# Side-chain swaps in a nanobody against plasmid maintenance system killer protein

The target is plasmid maintenance system killer protein.

Target sequence: MQMRAFAKLNAIDAAIHLKDLHLPPSNRFEALKGERKEQYSIRINDRWRICFEWRNGNAEEVEIVDYH

Starting nanobody, numbered sequentially along the chain: QVQLQESGGGLVQAGGSLRLSCAASGSTFTFDVMGWYRQAPGKQRELVAVISSRDTDYADSVKGRFTISRDNAKNTVYLQMDSLRPEDTAVYYCNAIRLSGRIRNYWGQGTQVTVSS

A model of the two together, with the target as the first chain:
Amino acid sequence: MQMRAFAKLNAIDAAIHLKDLHLPPSNRFEALKGERKEQYSIRINDRWRICFEWRNGNAEEVEIVDYH
Amino acid sequence: QVQLQESGGGLVQAGGSLRLSCAASGSTFTFDVMGWYRQAPGKQRELVAVISSRDTDYADSVKGRFTISRDNAKNTVYLQMDSLRPEDTAVYYCNAIRLSGRIRNYWGQGTQVTVSS
Repeated sequence: MQMRAFAKLNAIDAAIHLKDLHLPPSNRFEALKGERKEQYSIRINDRWRICFEWRNGNAEEVEIVDYH
Repeated sequence: QVQLQESGGGLVQAGGSLRLSCAASGSTFTFDVMGWYRQAPGKQRELVAVISSRDTDYADSVKGRFTISRDNAKNTVYLQMDSLRPEDTAVYYCNAIRLSGRIRNYWGQGTQVTVSS
């Protein structure tokens, strides 16, 4: 999990546009709802996701979340 | 301004050992995740080892031979490389990430490791 998580954090940092995170499709990129409204997520694996805000071209308030 | 500086690279014979260091300067905070990448000529850069506050993880190709550690007081991460093989020859890059606020991602300039047979 640590290796994949680290690689995904670097991918989020490298993204120029939010839409870049739709690829690869295994990211399962989504805009979140409810209490995480205005946040987005990408998948690490079946259980864990990285949640973050996107402001002024940058990821902010990045966290790893148990999504099961 | 935060800068990462690698050291400890060099030429070593197969079966030998090297210890890489990566010191961060200009930072008043600790990083959430630190790691080492390597890139051999003509190959894609690959993640070798990663350390967070509680856990380490390694690429399969280096498990049992490489050990990552950190010293938060010195803002430094280390990579102990034992039982070196010619295929470990690469430029090794230090990488550090801070998650608080805007994600902050820093890279060192790299240090050459050459393993002769």

All structures and binding outcomes here are computed predictions, with no affinity measurements behind them.

## Alanine in place of Asn105

With alanine in place of the nanobody's Asn105, the complex is predicted to form more readily. In CDR3, the asparagine hydrogen-bonds to target Asn10 and Asp13. Alanine gives up those side-chain bonds but still rests against Asp13, bonding to it through the backbone. Nearby, the nanobody's Ile103 gains contact with target Leu9 and Ile12, so the smaller residue may let the loop settle against the helix. This variant becomes the parent sequence, the best design so far and the basis for further swaps.

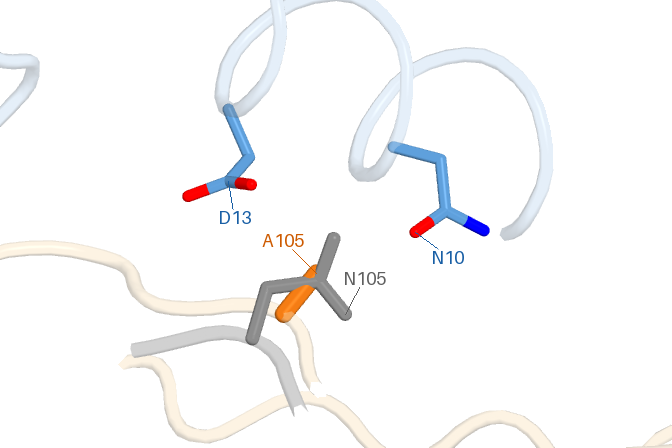
Alanine (orange) in place of Asn105 (gray), with target Asn10 and Asp13 (blue). Here and below, any dashes link polar atoms that lie close in one sampled model; the text follows the consensus of the predictions, so the two can differ.

## Valine in place of Ile103

Here valine in place of Ile103 lowers predicted binding. It keeps the backbone hydrogen bond to target Ala59 and the packing against Ala59 and Val62, but loses Leu9 and Ile12. One carbon shorter, it seems unable to bridge the target's strand and helix. Isoleucine stays.

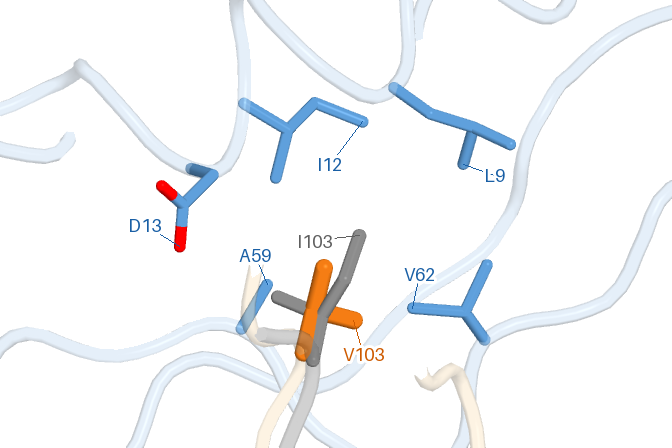
Valine in place of Ile103, with target Leu9, Ile12, Asp13, Ala59 and Val62.

## Isoleucine in place of Val50, asparagine in place of Ala105

Relative to the parent sequence, isoleucine in place of Val50 with asparagine in place of Ala105 seems to disfavor the modelled complex. In CDR2, Ile50 adds target Gln2 to its contacts with Met3 and Phe6. Asn105 recovers its hydrogen bonds, while the nanobody's Ile103 loses target Ile12. Undoing the first swap could explain the decline, leaving the effect of Ile50 unclear. Neither is kept.

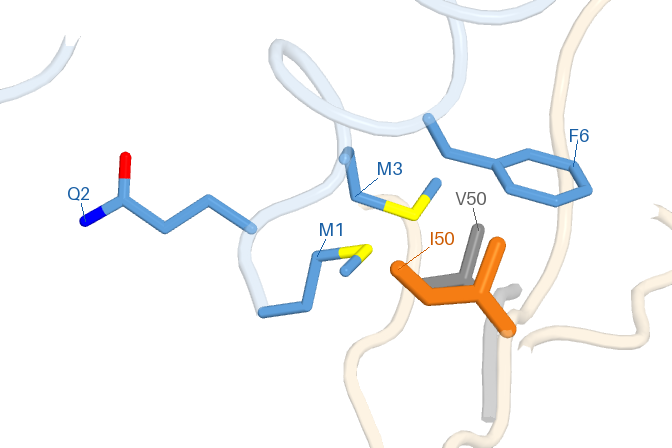
Isoleucine in place of Val50, with target Met1, Gln2, Met3 and Phe6.

## Phenylalanine in place of Gly35, asparagine in place of Asp55

With phenylalanine in place of Gly35 and asparagine in place of Asp55, the complex is predicted to form far less readily, and no reliable binding arrangement emerges. In the parent, Gly35 of CDR1 grazes target Phe6, and Asp55 of CDR2 makes no lasting contact. A ring at 35 may crowd Phe6, but the swaps cannot be judged separately. Both are dropped.

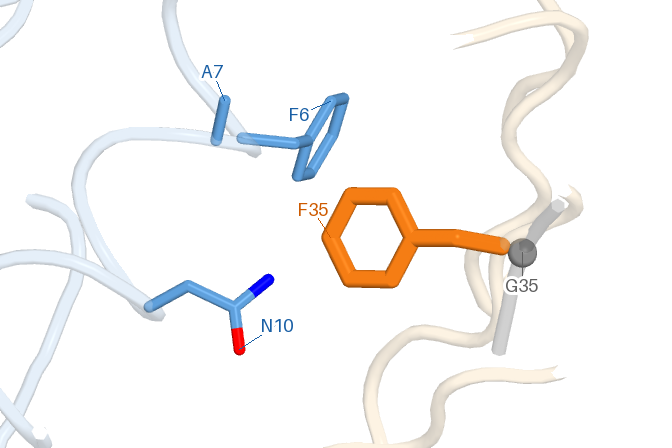
Phenylalanine in place of Gly35, with target Phe6, Ala7 and Asn10.

## Threonine in place of Ile97, leucine in place of Gly101

Here threonine in place of Ile97 and leucine in place of Gly101 sharply lower predicted binding, leaving the nanobody's placement uncertain. In the parent's CDR3, Ile97 lies against target Phe6, Leu9 and Asn10, and Gly101 pairs backbone to backbone with target Glu61. Either reduced hydrophobic cover or lost glycine flexibility could be responsible. The parent stands.

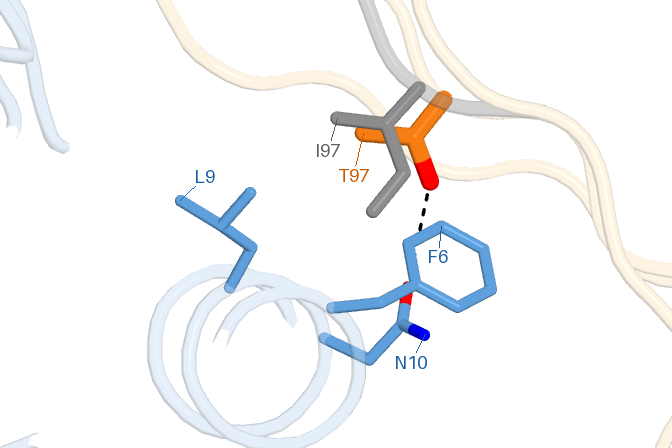
Threonine in place of Ile97, with target Phe6, Leu9 and Asn10.

## Glycine in place of Leu99

Relative to the parent sequence, glycine in place of Leu99 seems to strongly disfavor the modelled complex, which has no dependable geometry. This CDR3 leucine covers target Leu9 and Val62. Removing its side chain probably exposes that hydrophobic patch and may loosen the loop. Leucine stays.

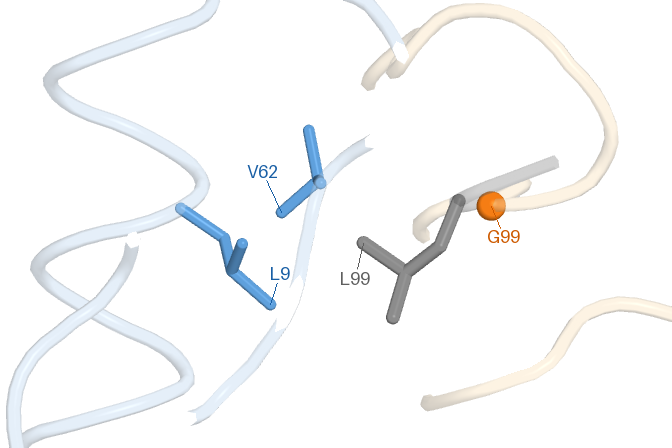
Glycine in place of Leu99, with target Leu9 and Val62.

## Alanine in place of Gly35

With alanine in place of Gly35, the complex is predicted to form less readily. The added methyl group turns a glancing contact with target Phe6 into direct packing. More contact need not mean a better fit: the ring may need the space that glycine leaves. Glycine is retained.

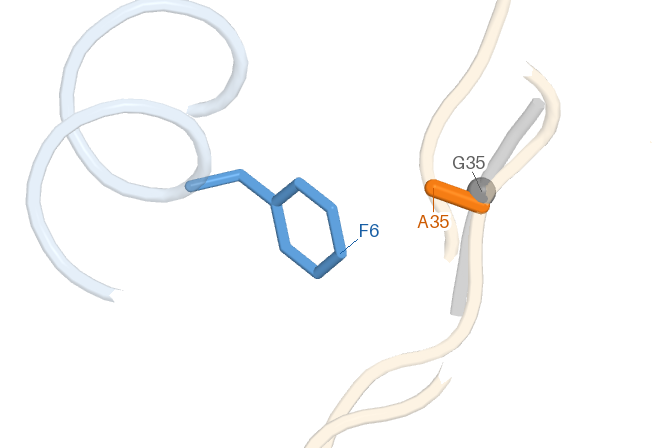
Alanine in place of Gly35, with target Phe6.

## Leucine in place of Ile103

Here leucine in place of Ile103 raises predicted binding. It preserves the backbone bond to target Ala59 and the packing on Leu9, Ile12, Ala59 and Val62, and also reaches Asp13. Leucine is the same size as isoleucine but branches farther from the backbone, which appears to suit the space between helix and strand. This becomes the parent sequence.

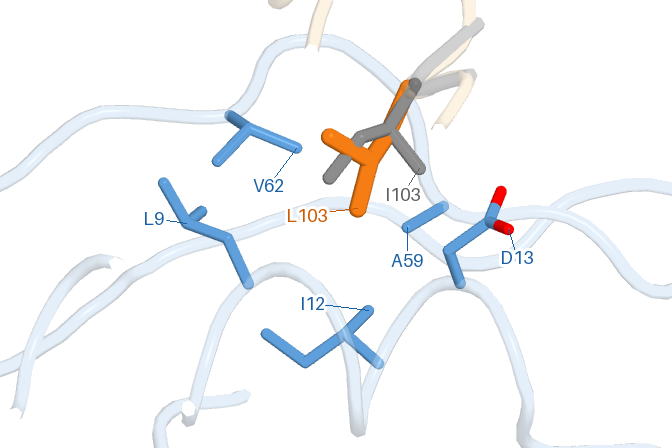
Leucine in place of Ile103, with target Leu9, Ile12, Asp13, Ala59 and Val62.

## Tyrosine in place of Leu99

Relative to the parent sequence, tyrosine in place of Leu99 seems to leave predicted complex formation about the same. The ring covers target Leu9 and Val62 as leucine does, and the nanobody's Ile97 picks up target Asn10. The site apparently tolerates extra bulk without rewarding it. Leucine remains.

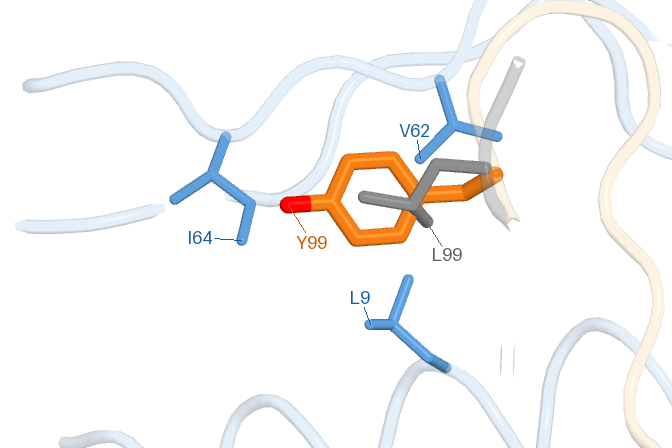
Tyrosine in place of Leu99, with target Leu9, Val62 and Ile64.

## Threonine in place of Ser52, isoleucine in place of Leu103

With threonine in place of Ser52 and isoleucine in place of Leu103, the complex is predicted to form far less readily. In CDR2, Thr52 just brushes target Gln2, where the parent's serine has no stable contact. Ile103 loses target Ile12 and Asp13. The earlier preference for leucine probably explains part of the drop, though threonine may contribute. Both are discarded.

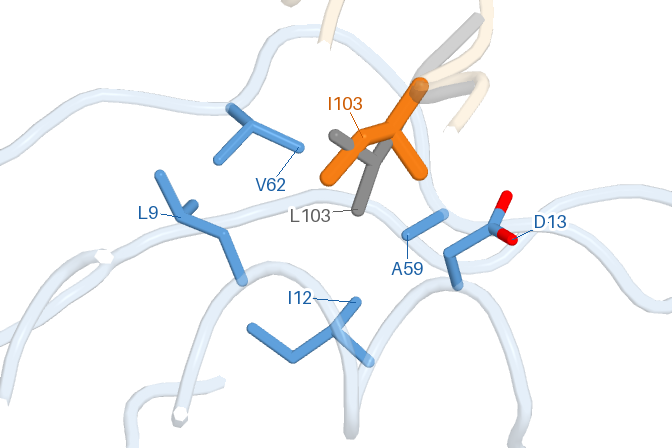
Isoleucine in place of Leu103, with target Leu9, Ile12, Asp13, Ala59 and Val62.

## Asparagine in place of Leu103

Here asparagine in place of Leu103 greatly lowers predicted binding. It keeps the backbone bond to target Ala59, touches Val62 and adds a hydrogen bond to the backbone of Leu9, while the nanobody's Ile97 gains target Asn10. However, leucine's packing on Leu9, Ile12, Asp13 and Ala59 disappears. A polar amide seems a poor substitute in this largely nonpolar site, and leucine stays.

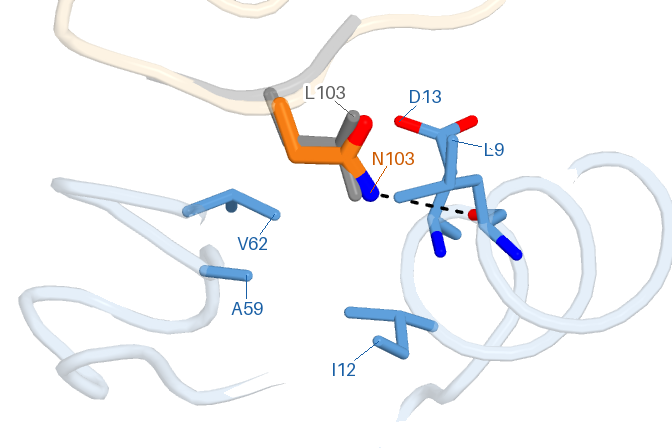
Asparagine in place of Leu103, with target Leu9, Ile12, Asp13, Ala59 and Val62.

## Isoleucine in place of Leu99, lysine in place of Arg104

Relative to the parent sequence, isoleucine in place of Leu99 with lysine in place of Arg104 seems to favor the modelled complex. Ile99 still covers target Leu9 and Val62, and Lys104, also in CDR3, keeps the positive charge and only skims target Asp13, as arginine does. These unchanged contacts do not explain the gain, and neither swap can be credited alone. Both enter the parent sequence.

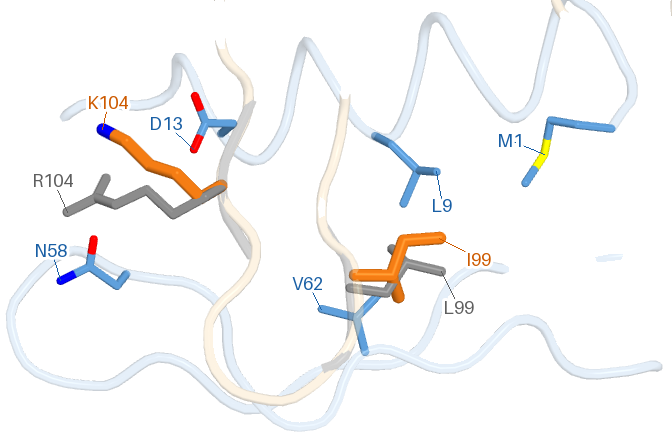
Isoleucine in place of Leu99 and lysine in place of Arg104, with target Met1, Leu9, Asp13, Asn58 and Val62.

## Phenylalanine in place of Tyr58

With phenylalanine in place of the nanobody's Tyr58, the complex is predicted to form about as readily. Either ring at this CDR2 position makes only marginal contact with target Met3, so the hydroxyl group appears to matter little. The parent keeps tyrosine.

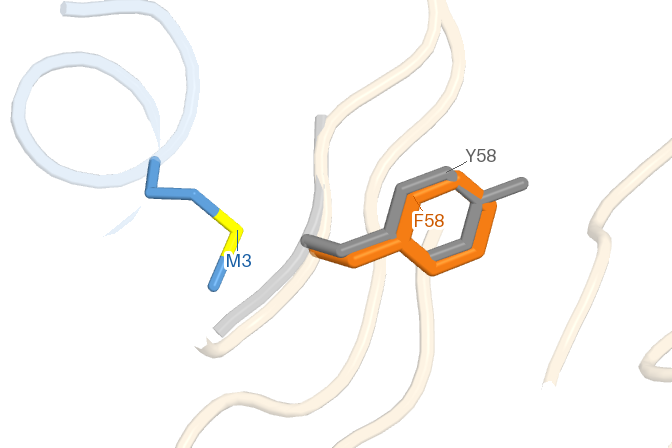
Phenylalanine in place of Tyr58, with target Met3.

## Isoleucine in place of Asp57, glutamine in place of Arg102

Here isoleucine in place of Asp57 and glutamine in place of Arg102 steeply lower predicted binding. In CDR2, Ile57 touches target Gln2 and Met3 but cannot make aspartate's hydrogen bond to the Met3 backbone, and the nanobody's Val50 loses Met3. In CDR3, Gln102 still lies against target Asn58 and Glu60 and gains a hydrogen bond to Glu60, but lacks the positive charge. Either change could be costly, and neither is adopted.

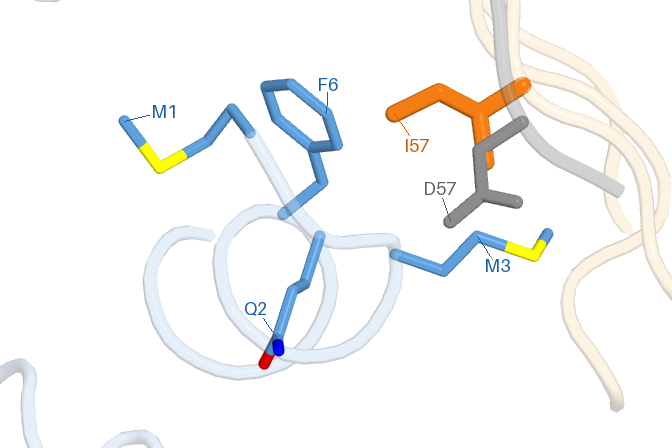
Isoleucine in place of Asp57, with target Met1, Gln2, Met3 and Phe6.

## Serine in place of Asn95

Relative to the parent sequence, serine in place of Asn95 seems to disfavor the modelled complex. At the base of CDR3, serine still touches target Phe6 and hydrogen-bonds to Asn10, but the nanobody's framework Tyr37 loses its own bond to Asn10. The longer asparagine may hold this polar network together, and it stays.

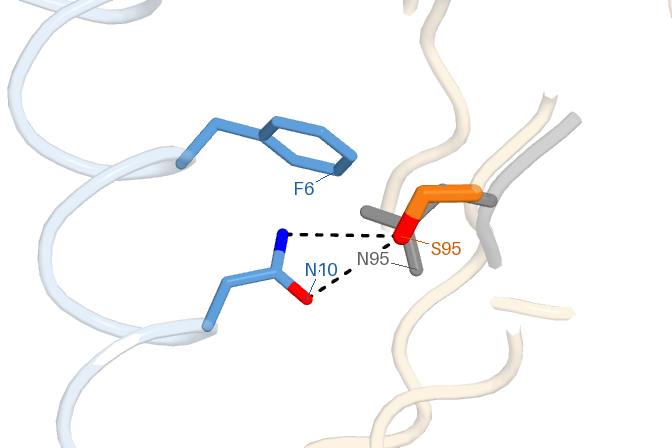
Serine in place of Asn95, with target Phe6 and Asn10.

## Threonine in place of both Gly35 and Ala105

With threonine in place of both Gly35 and Ala105, the complex is predicted to form far less readily. Thr105 adds packing on target Asn10 and a side-chain hydrogen bond to Asp13, while Thr35 finds no consistent partner. The nanobody's Tyr37 and Leu47 lose target Phe6, and its Val50 loses Met3. Bulk at 35 may push this face away, in keeping with the alanine result there, but Thr105 could share the blame. The parent is unchanged.

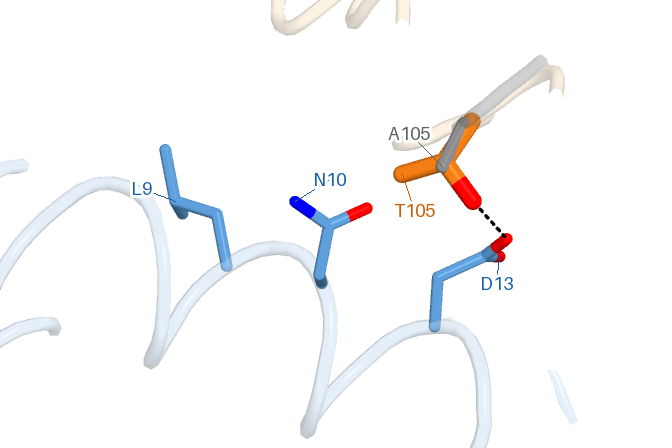
Threonine in place of Ala105, with target Leu9, Asn10 and Asp13.

## Isoleucine in place of Leu103, arginine in place of Lys104

Here isoleucine in place of Leu103 and arginine in place of Lys104 greatly lower predicted binding. Ile103 again loses target Ile12 and Asp13, while Arg104, like lysine, hardly meets Asp13. The lost packing is a plausible cause, although arginine's share is unresolved. Neither reversal is kept.

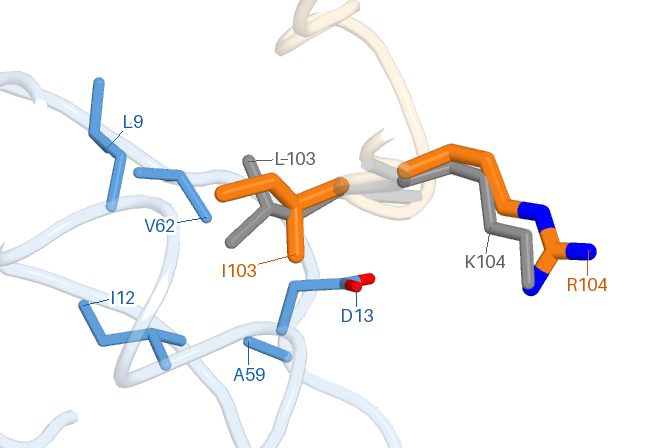
Isoleucine in place of Leu103, with target Leu9, Ile12, Asp13, Ala59 and Val62.

## Asparagine in place of Arg102

Relative to the parent sequence, asparagine in place of Arg102 seems to disfavor the modelled complex. It touches target Glu60 but no longer Asn58, and the backbone bond between the nanobody's Gly101 and target Glu61 is lost. Arginine's length and charge may steady the loop along this acidic stretch, and it is retained.

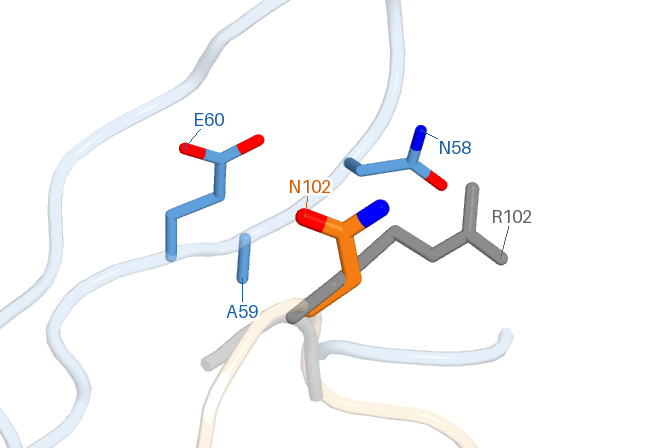
Asparagine in place of Arg102, with target Asn58, Ala59 and Glu60.

## Proline in place of Leu103

With proline in place of Leu103, the complex is predicted to form far less readily, and the nanobody cannot be placed with confidence. Proline lacks a backbone NH and restricts the chain's shape, which probably disrupts pairing with target Ala59. It also lacks leucine's reach toward the target helix. The swap is rejected.

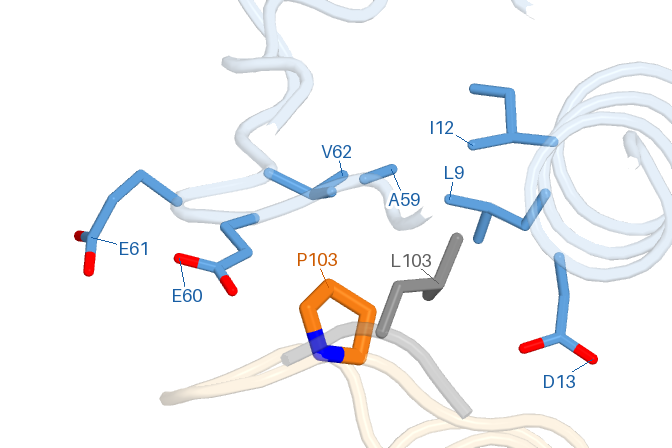
Proline in place of Leu103, with target Leu9, Ile12, Asp13 and Ala59 through Val62.

## The resulting design

The best design carries Ile99, Leu103, Lys104 and Ala105, all in CDR3. It is predicted to bind far better than the starting nanobody, and its interface is modelled with confidence.

Final sequence: QVQLQESGGGLVQAGGSLRLSCAASGSTFTFDVMGWYRQAPGKQRELVAVISSRDTDYADSVKGRFTISRDNAKNTVYLQMDSLRPEDTAVYYCNAIRISGRLKAYWGQGTQVTVSS

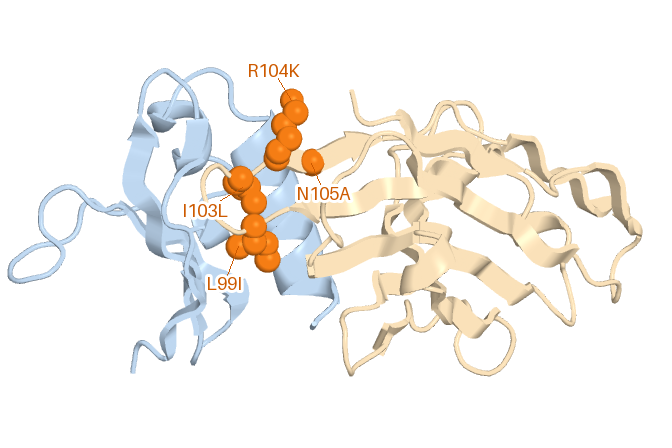
The final complex, with the target pale blue, the nanobody pale orange and the side chains that differ from the start as orange spheres.

## What this target wants from a binder

The predictions favor hydrophobic cover for the patch formed by target Leu9, Ile12, Ala59 and Val62. Leucine fits best among the residues tried at nanobody position 103. Position 99 accepts leucine, isoleucine or tyrosine, and alanine is preferred to asparagine at 105. Lysine at 104 is supported only in combination with Ile99.

Target Phe6 is the other center of the modelled interface, surrounded by the nanobody's Val33, Tyr37, Leu47, Val50, Asn95 and Ile97, with glycine favored at 35. Polar contacts hold the edges: nanobody Tyr37 and Asn95 bond to target Asn10, nanobody Asp57 bonds to the backbone of target Met3, and the CDR3 backbone at 101 and 103 pairs with target Glu61 and Ala59. A long, basic side chain at 102 appears to suit target Asn58 and Glu60.

The predictions argue against adding bulk at nanobody position 35, removing the side chain at 99, shortening those at 95 or 102, and placing a shorter, polar or proline residue at 103. They also caution against gaining a hydrogen bond at the expense of hydrophobic packing.